The target, a MoaD/ThiS family protein from a Clostridia bacterium: MRIKLHLSGPIKTGPYSDQYSAGAGELEIRDRTTPREVLGILDIPPENIIALINGKPVNLDQELSNGDRVVLMLPQSGGEGKTGKL

The starting design, an 86-residue minibinder: QSLIEIIESAISELKKVLKKGSSDKEKKKGIEKVLERFKHNTSFASELREAEKEADDPKSVVETFLLILKAFAKLFKSDPLFSAQQ

Structure prediction before any mutation:
Amino acid sequence: MRIKLHLSGPIKTGPYSDQYSAGAGELEIRDRTTPREVLGILDIPPENIIALINGKPVNLDQELSNGDRVVLMLPQSGGEGKTGKL
Amino acid sequence: QSLIEIIESAISELKKVLKKGSSDKEKKKGIEKVLERFKHNTSFASELREAEKEADDPKSVVETFLLILKAFAKLFKSDPLFSAQQ
């Protein structure tokens, strides 16, 4: 199935996160994949991650559906320094 | 005053707003009030605005803000080094 994926805020990811690009917007995944499993694919630690499915906050174990808009957020951002740009 | 006091006050405000009987107008007012409290903490304000942009309705915005703010408060309470960073 396909989902629209957006990494919101300053999420620091492992080397594999660049393969999925925060701006690409789409990801092909297996049916009944969860936001926790998407985080695993992207090598992002799940601690303190907030997931929204279609604009609603959900548990990381909520099953995704085809065409879902998924936003993953990390609230304790690395952007709190004076230099918030790359 | 201090960032942790601002965070905890914002959590208390939004919990009141999420109670039964609160209108969408009251929720929107609470959202704006919380954003105003963070106007001098640019990175935190930016994270909250991103959640406001991504959530579908005032209830979802309030719920997402609560998740974000609780994550901040948990880190400040359990990690003195984090609270020392501002």

The site spans strand residues of the target, including S8, I50, V71 and M73, and loops around G55 and P75 to S77. The binder meets it mainly with helices 3 and 4 and the loop between them. All structures and outcomes here are computed, and none has been tested at the bench. Each candidate mutates the parent sequence, meaning the best design so far, and is compared with it.

We begin with E54K. The binder's E54, on helix 3, rests against the target's V71. The predicted call: far worse. The model cannot place this binder with confidence. Reversing the charge may be the trouble, since the target's positive R69 lies nearby.

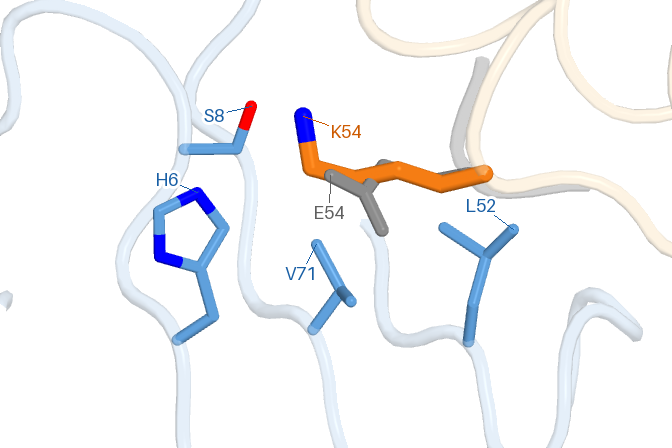
E54K overlaid on the parent's pose near target H6, S8, L52 and V71, with the old side chain gray, the new one orange and target residues blue. Throughout, dashed lines are the polar contacts of just the one model drawn; the discussion ignores those that don't recur across predictions.

A55Y changes a binder loop residue that only grazes the target's L52 and G55. Predicted affinity drops steeply, and no reliable pose emerges. The loop may not tolerate a ring in place of a methyl group, though no contacts are available to confirm that.

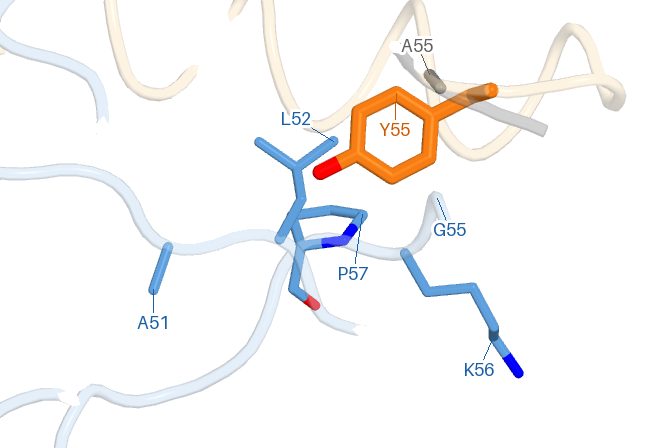
A55Y overlaid on the parent's pose near target L52, G55, K56 and P57.

The next candidate pairs A55S, at that same loop position, with F72L on helix 4, where the phenylalanine lies against the target's P75 and Q76. With both, the binder is expected to bind far less tightly. Its placement is uncertain, and this result alone cannot tell us which mutation is responsible.

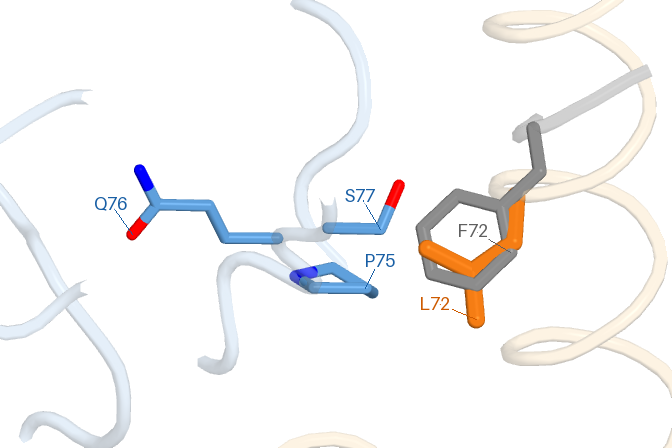
F72L with target P75, Q76 and S77.

L67E replaces a helix 4 leucine that leans on the target's I50. The prediction comes back far worse, without a dependable pose. A carboxylate pressed against isoleucine would give up water and gain no partner, which plausibly explains the loss.

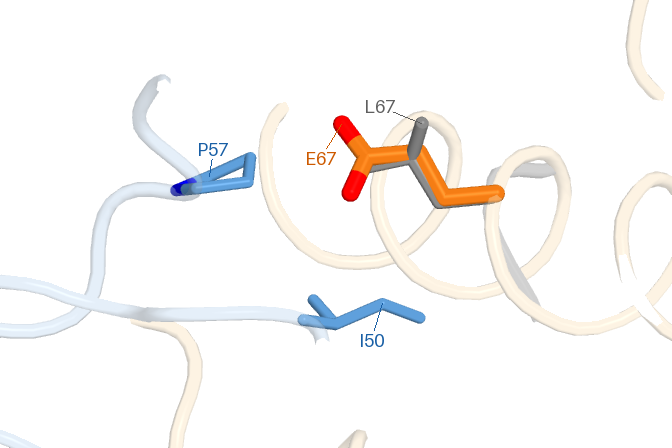
L67E overlaid on the parent's pose near target I50 and P57.

S60V alters a helix 4 serine that brushes the target's G55, K56 and P57. Computed affinity falls sharply, and the model settles on no convincing complex. Valine is branched and has no hydroxyl, so it may fit poorly beside this loop's polar backbone.

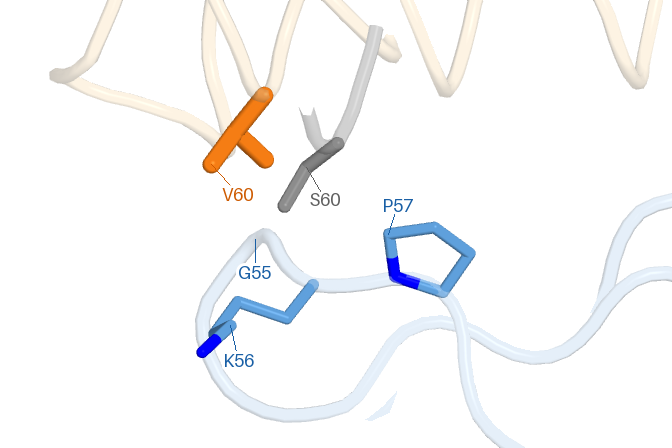
S60V with target G55, K56 and P57.

On helix 3, the binder's A51 sits against the target's M73. With A51K, binding is expected to be much weaker, and the pose cannot be trusted. A long, charged side chain probably has no room where a methyl group meets methionine. The starting design remains the parent sequence.

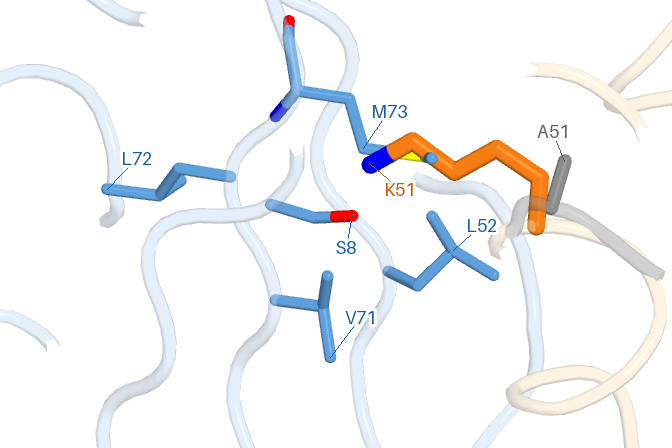
A51K overlaid on the parent's pose near target S8, L52, V71 and M73.

Now comes F72L alone, changing the ring that touches the target's P75 and Q76. The predicted call: better. Leucine keeps both partners, so the contacts don't explain the gain, though a smaller hydrophobic side chain may settle more easily here. The result also points to A55S as the likely problem in the earlier pair. F72L joins the parent sequence.

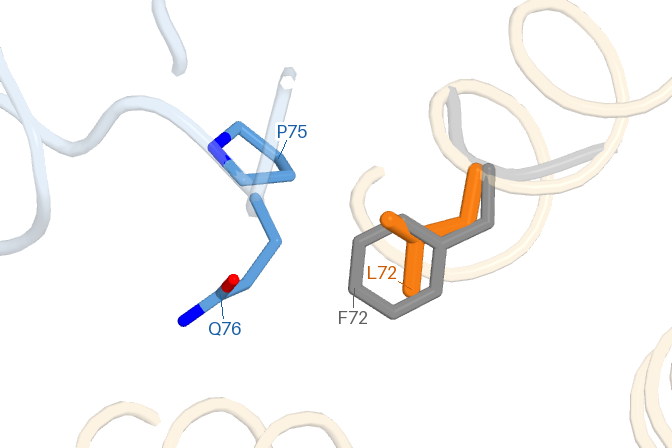
F72L with target P75 and Q76, the old binder overlaid on the new pose.

E54F is next. In the current parent, E54 touches the target's V71 and engages R69 through a salt bridge and a backbone hydrogen bond. Predicted affinity goes up. Phenylalanine gives up those R69 links but spreads across the target's H6, S8, V71 and M73. Elsewhere, the binder's S60 gains a hydrogen bond to the target's G55 backbone, while the binder's E50 loses one to H6. Covering this partly hydrophobic strand surface seems worth more than the salt bridge, and lysine offered neither a ring nor a matching charge. E54F is carried forward.

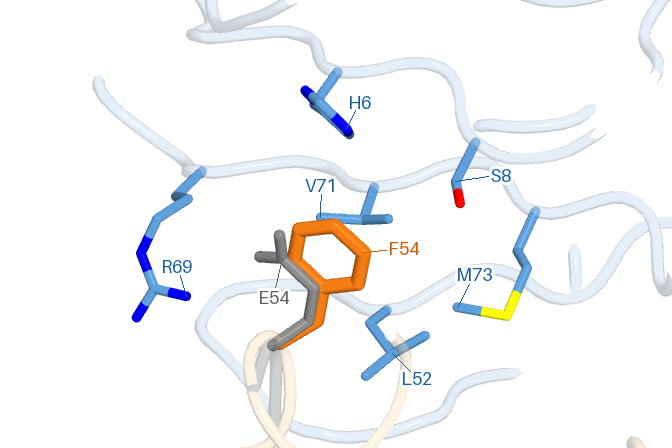
E54F with target H6, S8, L52, R69, V71 and M73.

The binder's E47, on helix 3, lies against the target's P75 and Q76 and hydrogen-bonds to the Q76 backbone. With E47M, the binder is expected to bind about as tightly. Methionine keeps only the P75 contact, suggesting that the hydrogen bond is dispensable or that nonpolar contact makes up for it. The parent sequence stays.

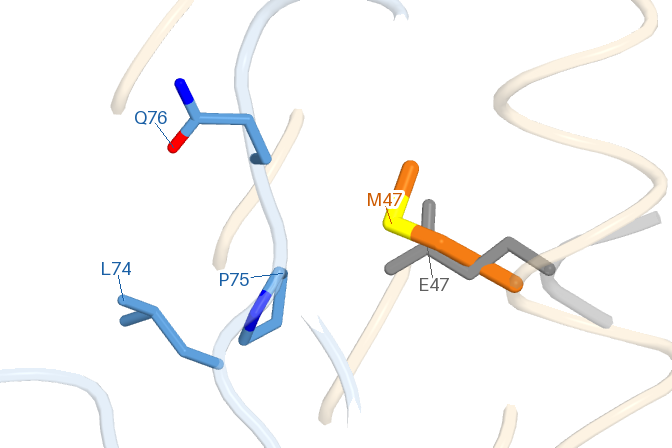
E47M with target L74, P75 and Q76.

T64I changes a helix 4 threonine that rests on the target's L52. The prediction: worse. Isoleucine keeps L52 and reaches the target's P57, and the binder's F54 picks up L52 too. These added contacts don't account for the decline, and the mutation is dropped.

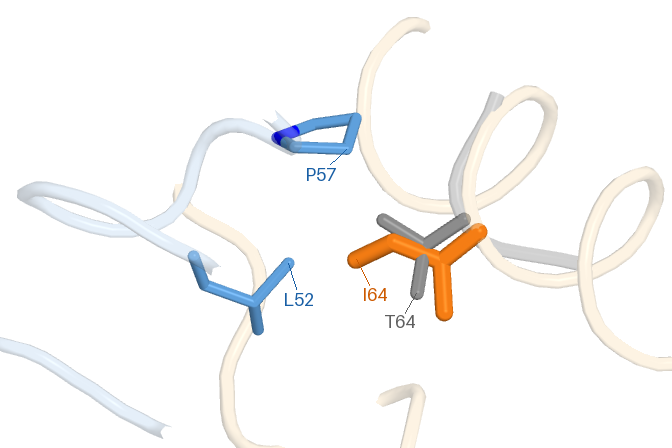
T64I with target L52 and P57.

L67K and F82R arrive together. The binder's L67 contacts the target's I50, and F82, on helix 5, contacts S77. Computed affinity goes down. The lysine touches I50 and P57, the arginine moves to the target's E80, and the binder's A71 loses P75. Charge beside I50 is a reasonable suspect given L67E, but neither mutation is isolated. Neither is kept.

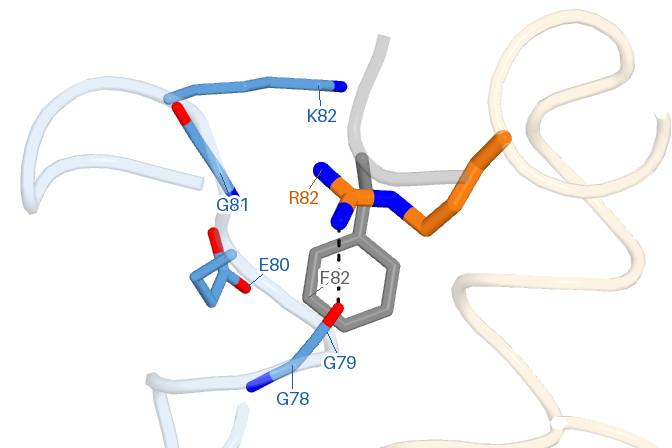
F82R with target G78 through K82, the old binder overlaid on the new pose.

In the current parent, L72 only skims the target's P75 and Q76. With L72P, the binder is expected to bind less tightly. Proline makes no lasting contact, the pose shifts, and the binder's A71 comes off P75. Proline lacks the backbone NH that a helix relies on, so it probably distorts helix 4. Leucine stays.

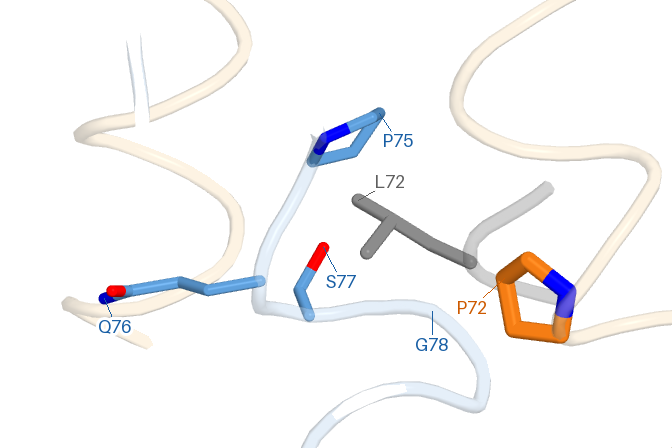
L72P with target P75 through G78.

Another pair combines I68W and Q85Y. The binder's I68, on helix 4, meets the target's I50 and M73, while Q85, on helix 5, has no consistent partner. The predicted call: little difference. Tryptophan trades those contacts for P75, and tyrosine just grazes the target's T83. The binder's T64 gains M73 and its A71 and L75 gain N48, but its E47 loses P75. The exchanges may simply cancel, and the parent sequence is unchanged.

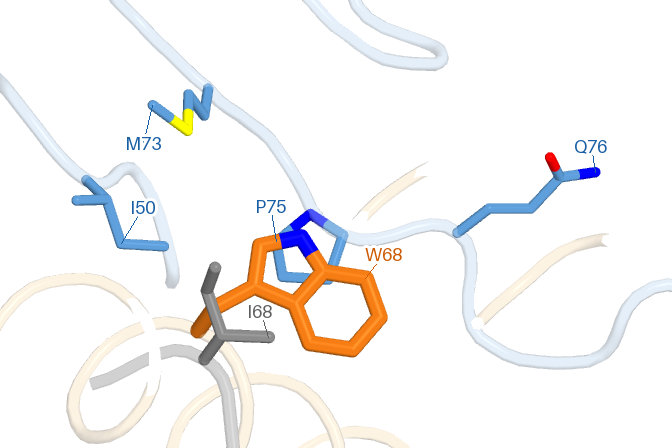
I68W with target I50, M73, P75 and Q76.

E47Q comes with A71I. The binder's E47 touches the target's P75 and Q76 and bonds to the Q76 backbone, while A71, on helix 4, touches only P75. Predicted affinity rises. Glutamine retains just the hydrogen bond, isoleucine spans the target's N48, I50 and P75, and the binder's K74 gains a hydrogen bond to N48. Filling the space between those residues is an appealing explanation, although the credit belongs to the pair. Both enter the parent sequence.

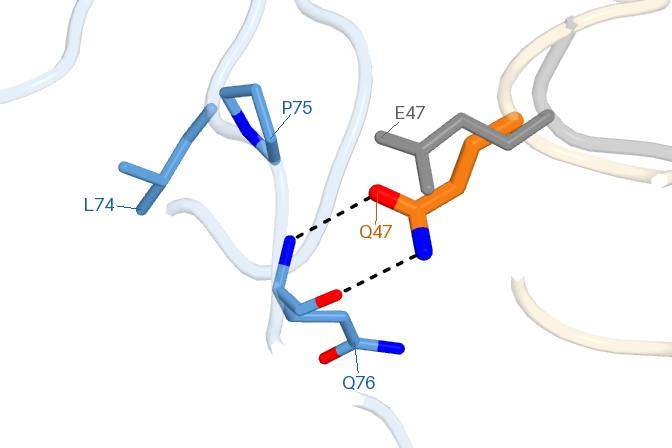
E47Q with target L74, P75 and Q76.

The binder's F82 still rests on the target's S77. With F82L, binding is expected to be about as tight. Leucine finds no stable partner, while the binder's Q47 adds contact with Q76. The ring on helix 5 seems to contribute little, and the mutation is not adopted.

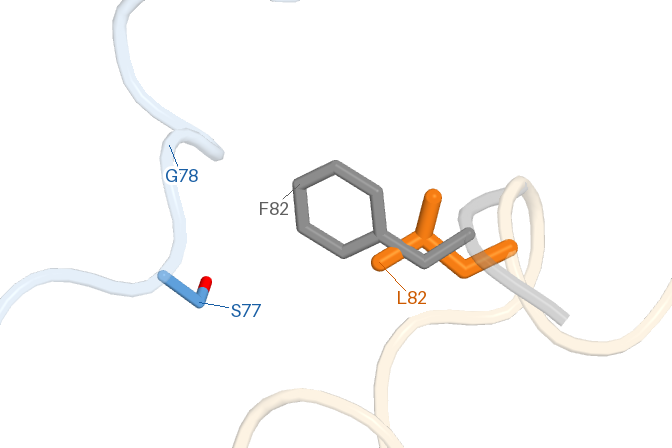
F82L with target S77 and G78.

Q47N shortens the binder residue that hydrogen-bonds to the target's Q76 backbone. The prediction: about the same. Asparagine preserves the bond and lies against P75 and Q76, while the binder's F44, A51 and T64 lose their contacts with S77, M73 and L52, respectively. Either amide appears to serve, and glutamine remains.

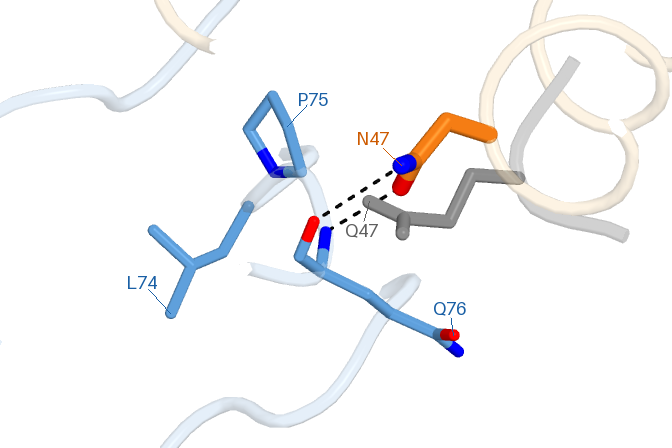
Q47N with target L74, P75 and Q76.

The best design overall carries E47Q, E54F, A71I and F72L. It is predicted to be far better than the start, with a confidently modelled interface.

Its sequence: QSLIEIIESAISELKKVLKKGSSDKEKKKGIEKVLERFKHNTSFASQLREAEKFADDPKSVVETFLLILKILAKLFKSDPLFSAQQ

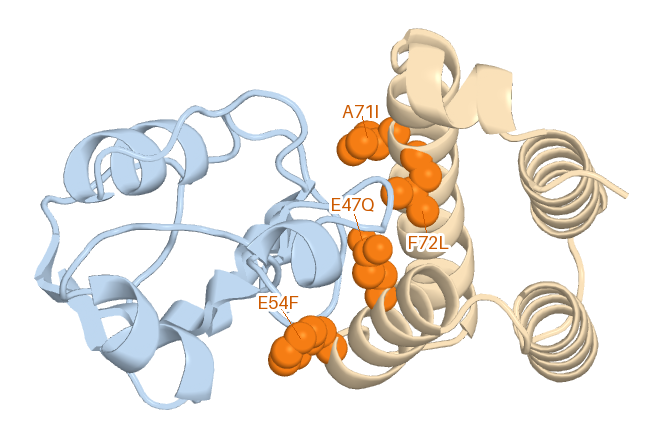
The final complex, with the target pale blue, the binder pale orange and side chains that differ from the start as orange spheres.

For this target, the predictions favor a hydrophobic binder face with polar contacts around it. On helix 3, they prefer an aromatic ring at 54 over the target's H6 and V71, and a small alanine at 51 against M73. On helix 4, binder residues L67, I68 and I71 cover the target's I50, while I68, I71 and L72 gather around P75. Leucine is preferred to phenylalanine at 72, and threonine to isoleucine at 64.

Around that core, the binder's E50 hydrogen-bonds to the target's S8, Q47 to the Q76 backbone, K74 to N48, and both D56 and S60 to the G55 backbone. The binder's D56 and D57 form salt bridges with the target's R69 and K56, respectively, though these acids were never varied. Binder positions 47 and 82 look forgiving. The predictions argue against lysine at 51 or 54, charge at 67, valine at 60, proline at 72, and replacing the alanine at 55 with tyrosine or, probably, even serine.